Scientist: The target is an anti-sigma factor from Actinomycetes: MSVRLPAVSAYLSVLRTATAGLAARLDFTLDQIEDLRIAVDEACAMLLRHAVPGTDLLAEFELTGQEMTVRVEVNTLGVSSPNREDFAWMVLTALADDVDATSEHADHMAIVLRKRRSTARPA

The starting binder is an antibody Fv, numbered sequentially along each chain: VH: QVQLQQSGPRLVRPSQTLSLTCAISGDSVSTLMGDWSWIRQSPSRGLEWLGRTYYDSGWYNEYAVSVKSRITVNPDTSRNQFTLQLNSVTPEDTALYYCARSLGALEPNSIFYWGQGTLVTVSS VL: QSALTQPASVSGSPGQSITISCTGTSSDVGGRLLVTWYQQHPDKAPKVLLYYNKLRPSGVSSRFSGSKSGNTASLTISGLQAEDQADYHCSSLTSSGSNVFGGGTKLTVL

A model of the two together, with the target as the first chain:
Amino acid sequence: MSVRLPAVSAYLSVLRTATAGLAARLDFTLDQIEDLRIAVDEACAMLLRHAVPGTDLLAEFELTGQEMTVRVEVNTLGVSSPNREDFAWMVLTALADDVDATSEHADHMAIVLRKRRSTARPA
Amino acid sequence: QVQLQQSGPRLVRPSQTLSLTCAISGDSVSTLMGDWSWIRQSPSRGLEWLGRTYYDSGWYNEYAVSVKSRITVNPDTSRNQFTLQLNSVTPEDTALYYCARSLGALEPNSIFYWGQGTLVTVSS
Amino acid sequence: QSALTQPASVSGSPGQSITISCTGTSSDVGGRLLVTWYQQHPDKAPKVLLYYNKLRPSGVSSRFSGSKSGNTASLTISGLQAEDQADYHCSSLTSSGSNVFGGGTKLTVL
């Protein structure tokens, strides 16, 4: 599933809703859904700081077995990778199972998050 | 590491303007990765967030409703600092004033770097 | 009163575990409670212990942990030590975009 939105923070609530709804289809726990939602918000915030005004943010969601992949990307001006020492990057690595940054060219930046369904933990 | 150093007067008379300065080292005040706040602390009210400034394709400010009519927070990129101005002070504005950097982009309630604090007394 | 409620004081003996609560008192805060916890020693600035309810900054002891259930966030300090005697504050964001702090909790180590 793909969602294209203006690259401004006002539209991120659409991604929050989509992330939560799709994670629920994979029977993620409430804690996992909250963690993934925070990670998506932080990834989008990292990207929006570099986004060219008037362009779009593209989000792609992939559900495979017990794993959810969220890819978010923006057009930039000469910024193609995030600073991996930033606060936001540390949040991503703490809350997602896998985090990667990619670019298709020098004026593009994407962040890929993966979260796998955990086994239920009775008290 | 980001470090914050506060300066300004410790005594202000009623009806005057309280002015404080926060010098930043270790990052730029125009960074895209955070915002810059003023917070005060008093025995009667505890911790109170007053307002912030941040850069996002231009400078923005957000102020607490309780002080919105009297407060200004300004960045100064040439000196790498930001300032607090609080007009028309009363003795109820007596407090320990902190500047702080927040890094929480989603929920700007994550405050990681505080200044040393400046006790400001408003008294005749 | 603040939108976040904390107990005024808690106490414990060295080696014990204690828990400090932070409860949202409005539907806006209670619906999406994301809390930052601060430790403040006398005459010192607050320091972040936990953010996003449970994440620890570099350099914060693993004796500090956090959780959330409904509209109540909890800070747990295990293996209580004398230097843990301090004030503890929680904070979150209102629906209007303002930061709010709880009233603070004084921890006494007996």

What is the site like?

Colleague: It is helical, with charged target residues such as R16, D35, D41 and E42 alongside hydrophobic ones such as I38, F87, V91 and L95. Every structure and binding effect we discuss is computed, not measured.

Scientist: Does heavy-chain P108Y make a stronger or weaker binder?

Colleague: Stronger, by prediction. The proline, in CDR-H3, has no lasting contact with the target, whereas tyrosine lies against target I38 and D41 and hydrogen-bonds to D41. A ring tipped with a hydroxyl probably suits this partly greasy, partly charged surface. This variant becomes the baseline.

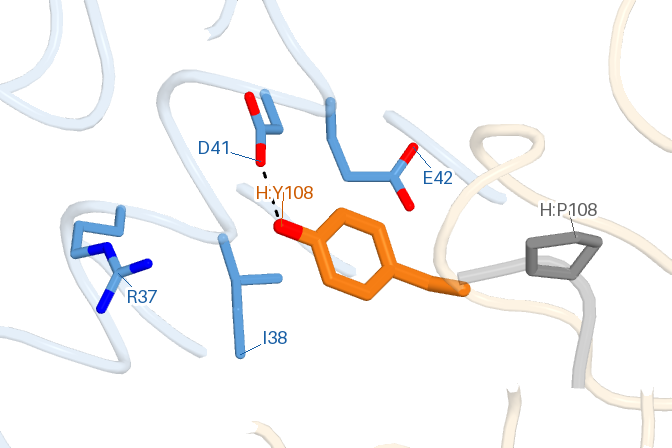
Heavy-chain P108Y near target R37, I38, D41 and E42, with the old binder laid onto the new pose, the old side chain gray, the new one orange and target residues blue. Dashes in these pictures mark polar contacts in a single prediction; the text goes by what most predictions agree on, which may be fewer bonds.

Scientist: Does light-chain Y51N improve affinity?

Colleague: No, predicted affinity drops. This framework tyrosine rests against target F87. Asparagine still reaches it, but a small polar amide is presumably a poorer partner for an aromatic ring. We keep tyrosine.

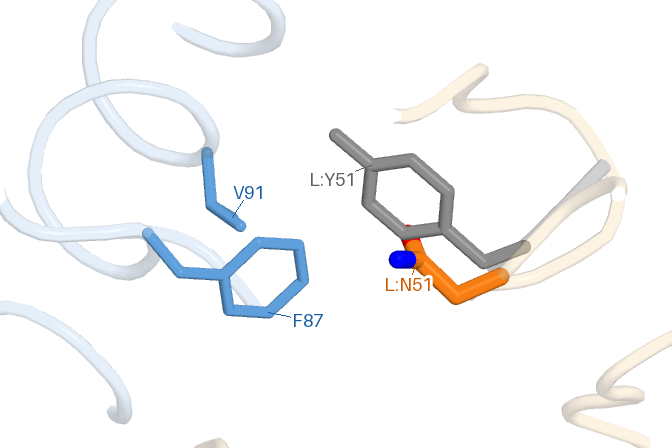
Light-chain Y51N with target F87 and V91.

Scientist: Is light-chain Y52W beneficial, detrimental or neutral?

Colleague: Strongly detrimental in the prediction. The CDR-L2 tyrosine touches target I38 and V91 and hydrogen-bonds to E42. With tryptophan, the complex cannot be modelled reliably, so blaming the extra bulk or missing hydroxyl is only a guess. The baseline stands.

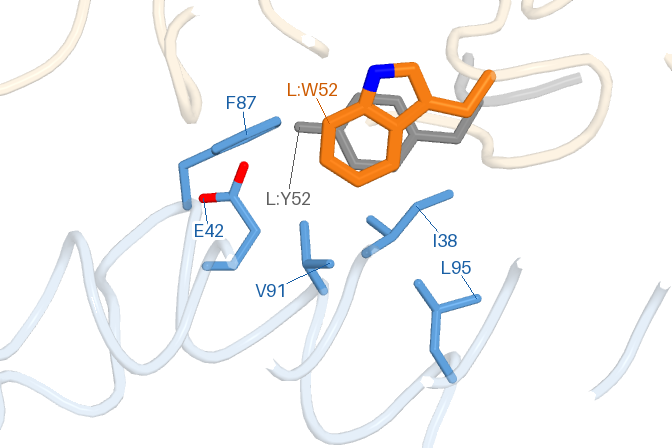
Light-chain Y52W with target I38, E42, F87, V91 and L95.

Scientist: Would heavy-chain L103W bind more strongly or more weakly?

Colleague: Much more weakly, as computed. This CDR-H3 leucine sits against target F87, and the tryptophan variant has no trustworthy placement on the target. The larger side chain may not fit, though there are no dependable contacts to confirm that. Leucine stays.

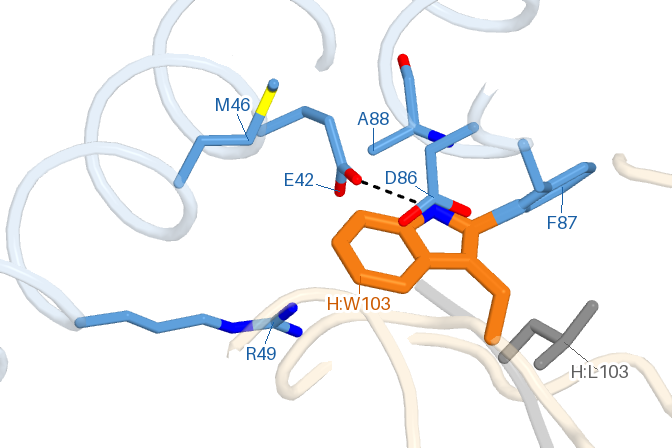
Heavy-chain L103W with target E42, M46, R49 and F87.

Scientist: Does affinity rise with heavy-chain G104N?

Colleague: No, it is predicted to fall sharply. The CDR-H3 glycine only grazes target E42 and F87, and asparagine finds no stable partner. The binder shifts, losing the hydrogen bonds from the heavy-chain A105 backbone to target E42 and from heavy-chain Y108 to target D41. Glycine may allow a loop shape that positions its neighbours, and it remains.

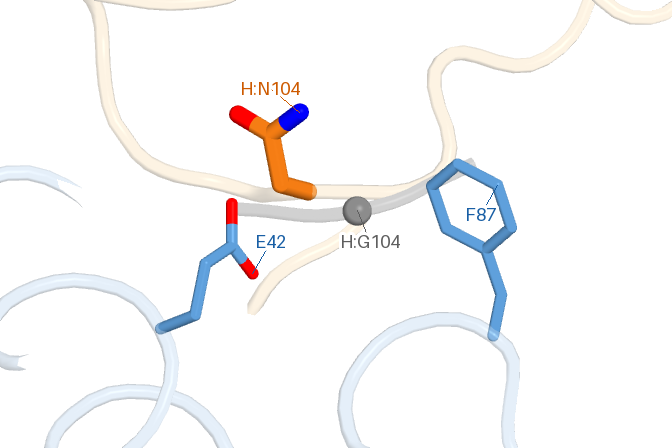
Heavy-chain G104N with target E42 and F87.

Scientist: How would you label light-chain K54N?

Colleague: Highly detrimental to modelled binding. The CDR-L2 lysine forms a salt bridge with target D35, which neutral asparagine cannot replace. That loss is a plausible cause, although the variant's binding geometry is too uncertain to tell. We retain lysine.

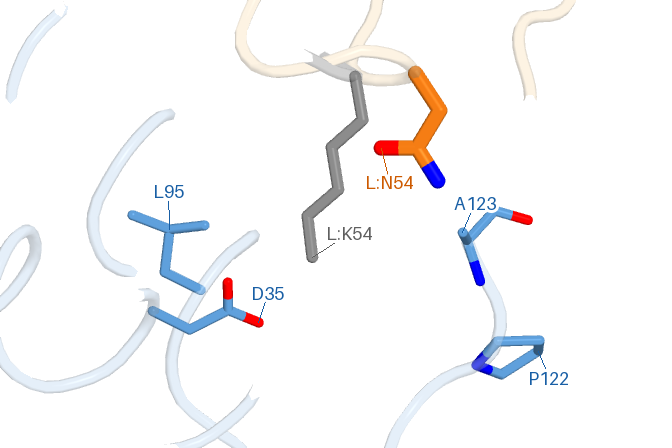
Light-chain K54N with target D35, L95, P122 and A123.

Scientist: Take heavy-chain M33F and W59F together. Stronger or weaker?

Colleague: Predicted to be stronger. In CDR-H1, methionine leans on target R49, while phenylalanine settles against S9, L12, A45 and L48, a largely nonpolar patch that should suit a ring. Heavy-chain position 59, in CDR-H2, makes no persistent contact either way. Heavy-chain Y108 loses its hydrogen bond to target D41, and light-chain L34 leaves target I38. The contacts point to M33F, but this pair alone cannot assign credit. Both mutations enter the baseline.

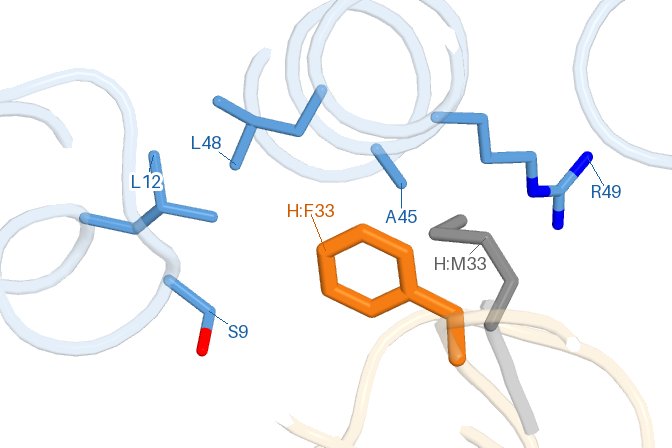
Heavy-chain M33F with target S9, L12, A45, L48 and R49, the old binder superimposed on the new pose.

Scientist: Do heavy-chain A105S and light-chain L55Y together improve affinity?

Colleague: No, computed affinity drops steeply. In CDR-H3, serine keeps alanine's contact with target D41 and its backbone hydrogen bond to E42, and adds a hydrogen bond to D41. In CDR-L2, tyrosine meets target A94 and L95, as leucine does. These contacts don't explain the drop, and neither mutation can be singled out. Both are discarded.

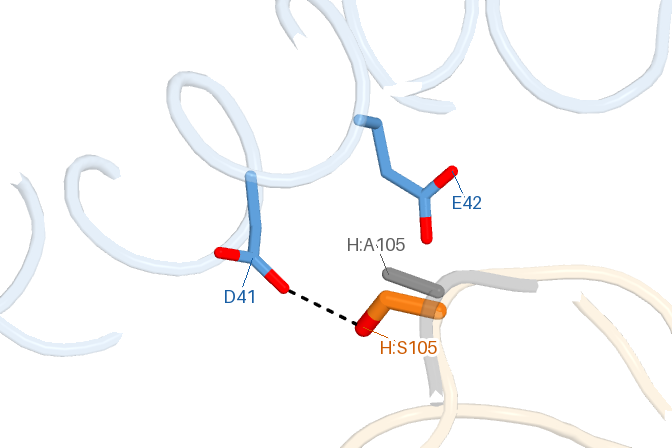
Heavy-chain A105S with target D41 and E42.

Scientist: Is the reversal, heavy-chain F33M, beneficial, detrimental or neutral?

Colleague: Detrimental, by prediction. Methionine holds on to target A45 but gives up S9, L12 and L48, and contacts restored elsewhere apparently don't compensate. Since heavy-chain F59 is still present, this isolates phenylalanine's advantage at position 33, probably fuller coverage of that patch. Phenylalanine stays.

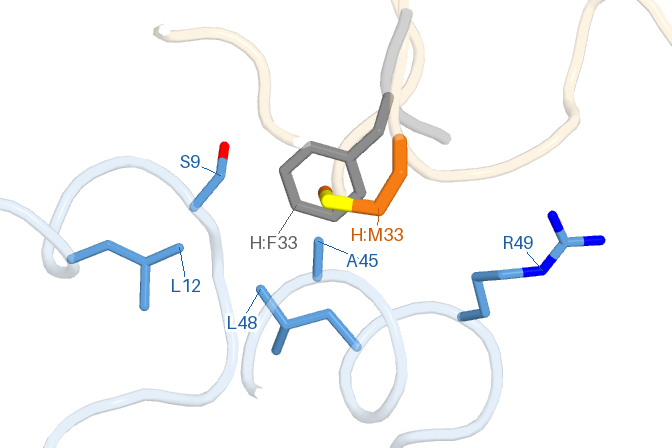
Heavy-chain F33M with target S9, L12, A45, L48 and R49.

Scientist: Does light-chain L55F strengthen or weaken the binder?

Colleague: It is expected to weaken it greatly. Both side chains contact target A94 and L95, so the partners offer no explanation. Both variants with a ring here fare badly, suggesting that leucine's branched shape fits better, though the tyrosine variant carries a second mutation. The baseline is unchanged.

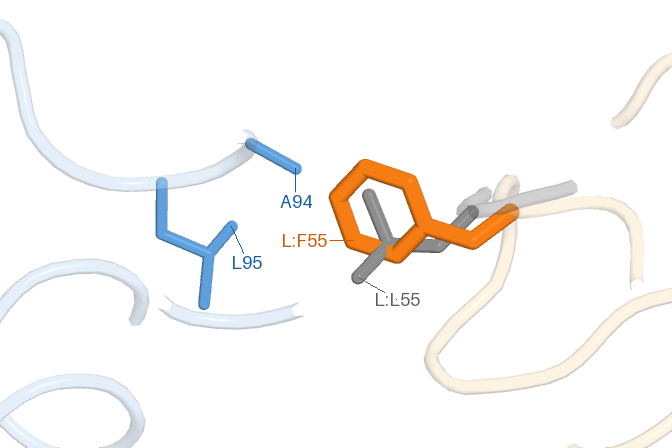
Light-chain L55F with target A94 and L95.

Scientist: Is affinity any higher with heavy-chain A105T?

Colleague: Yes, predicted affinity improves greatly. Alanine touches target D41 and hydrogen-bonds to E42 through its backbone. Threonine presses against both and hydrogen-bonds to D41 instead. Heavy-chain F33 also reaches target R49, while light-chain Y52 loses its hydrogen bond to target E42. Serine bonds to D41 too, so threonine's extra methyl may matter, but serine's accompanying mutation clouds the comparison. Threonine joins the baseline.

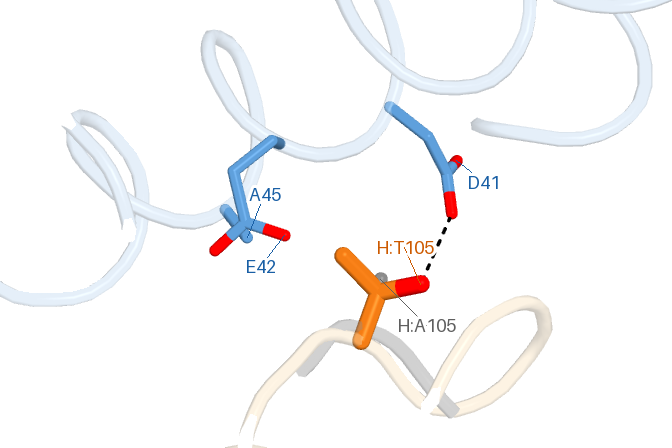
Heavy-chain A105T with target D41, E42 and A45.

Scientist: Which label fits light-chain N53Y?

Colleague: Neutral, as modelled. This CDR-L2 asparagine has no regular target partner, and tyrosine merely brushes target D31, probably burying too little surface to matter. It isn't carried forward.

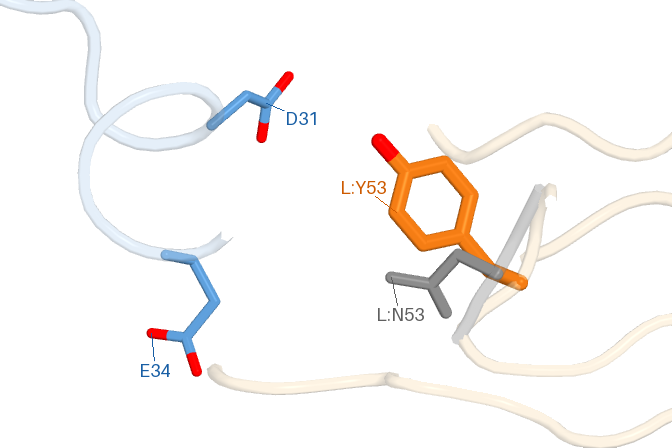
Light-chain N53Y with target D31 and E34.

Scientist: Would you call heavy-chain F112Y stronger or weaker?

Colleague: Neither; predicted binding is comparable. Either ring at this CDR-H3 position meets target F87, so the hydroxyl seems to add little. Light-chain Y52 gains contact with target F87, while heavy-chain Y108 loses a hydrogen bond to target R37. We keep phenylalanine.

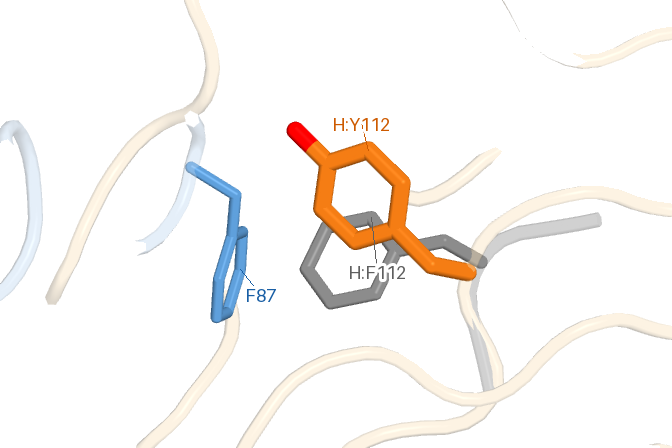
Heavy-chain F112Y with target F87.

Scientist: Does combining heavy-chain E107W with light-chain L34I improve affinity?

Colleague: No, modelled affinity falls a long way. The CDR-H3 glutamate has a salt bridge to target R16. Tryptophan forfeits it, though it touches R16, R37 and I38 and hydrogen-bonds to D41. In CDR-L1, leucine contacts target I38, whereas isoleucine just skims E34. The binder moves, and heavy-chain L32, T105 and Y108 lose hydrogen bonds to target R49, D41 and R37, respectively. Those losses may outweigh the new contacts, but either mutation could be responsible. Neither is kept.

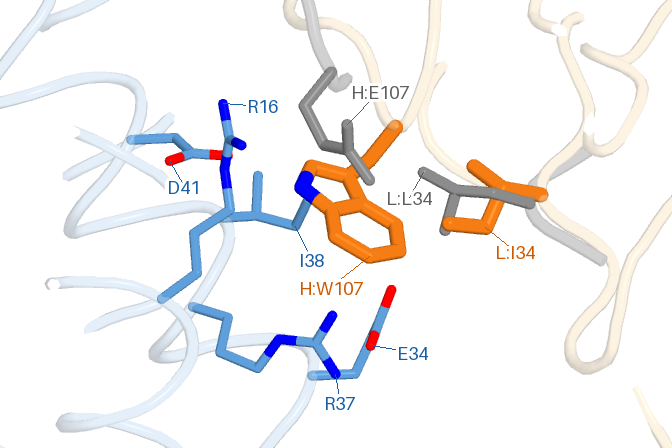
Heavy-chain E107W and light-chain L34I with target R16, E34, R37, I38 and D41.

Scientist: Choose a label for heavy-chain Y108N: beneficial, detrimental or neutral.

Colleague: Detrimental, in the prediction. Tyrosine now lies against target R16, I38 and D41 and hydrogen-bonds to R37. Asparagine, like the original proline, makes no sustained contact, suggesting that this position needs the ring's reach and surface. Tyrosine remains.

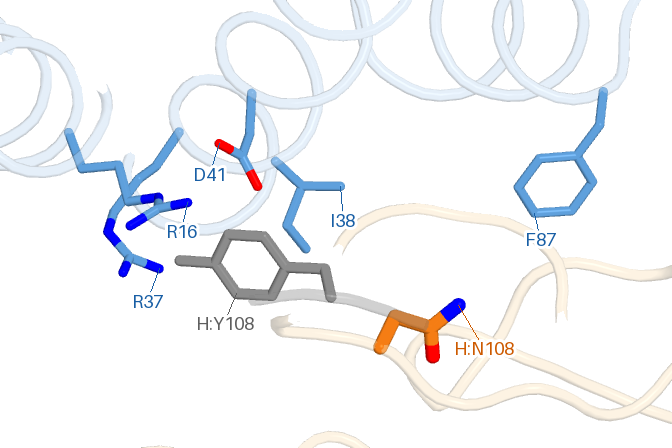
Heavy-chain Y108N with target R16, R37, I38, D41 and F87.

Scientist: Which design comes out best overall?

Colleague: The one with heavy-chain M33F, W59F, A105T and P108Y and an unchanged light chain. It is predicted to bind far better than the start, with a confidently modelled interface.

Its sequence is: VH: QVQLQQSGPRLVRPSQTLSLTCAISGDSVSTLFGDWSWIRQSPSRGLEWLGRTYYDSGFYNEYAVSVKSRITVNPDTSRNQFTLQLNSVTPEDTALYYCARSLGTLEYNSIFYWGQGTLVTVSS VL: QSALTQPASVSGSPGQSITISCTGTSSDVGGRLLVTWYQQHPDKAPKVLLYYNKLRPSGVSSRFSGSKSGNTASLTISGLQAEDQADYHCSSLTSSGSNVFGGGTKLTVL

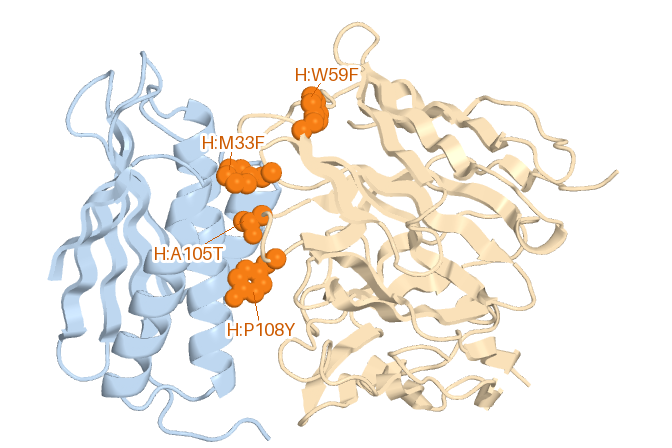
The whole final complex, with the target pale blue, the binder pale orange and side chains that differ from the start as orange spheres.

Scientist: So what does this target want from a binder?

Colleague: On the heavy chain, the predictions favor phenylalanine at 33 for the patch around target A45 and L48, threonine at 105 for close packing and a hydrogen bond at target D41, and tyrosine at 108 to span target R16, I38 and D41. They support keeping acidic heavy-chain E107 opposite target R16, though that evidence comes from a paired change.

On the light chain, they favor a positive charge at 54 facing target D35, tyrosine at 52 against target I38 and V91, and leucine at 55 against target A94 and L95. Target F87 is covered by hydrophobic side chains from light-chain Y51 and heavy-chain L103 and F112, the last also tolerating tyrosine.

They disfavor swapping the contacting side chains at light-chain 51 and 54 or heavy-chain 108 for asparagine, and adding bulk at light-chain 52 and 55 or heavy-chain 103 and 104. A larger side chain seems to help where it reaches new surface while leaving the binder seated as before.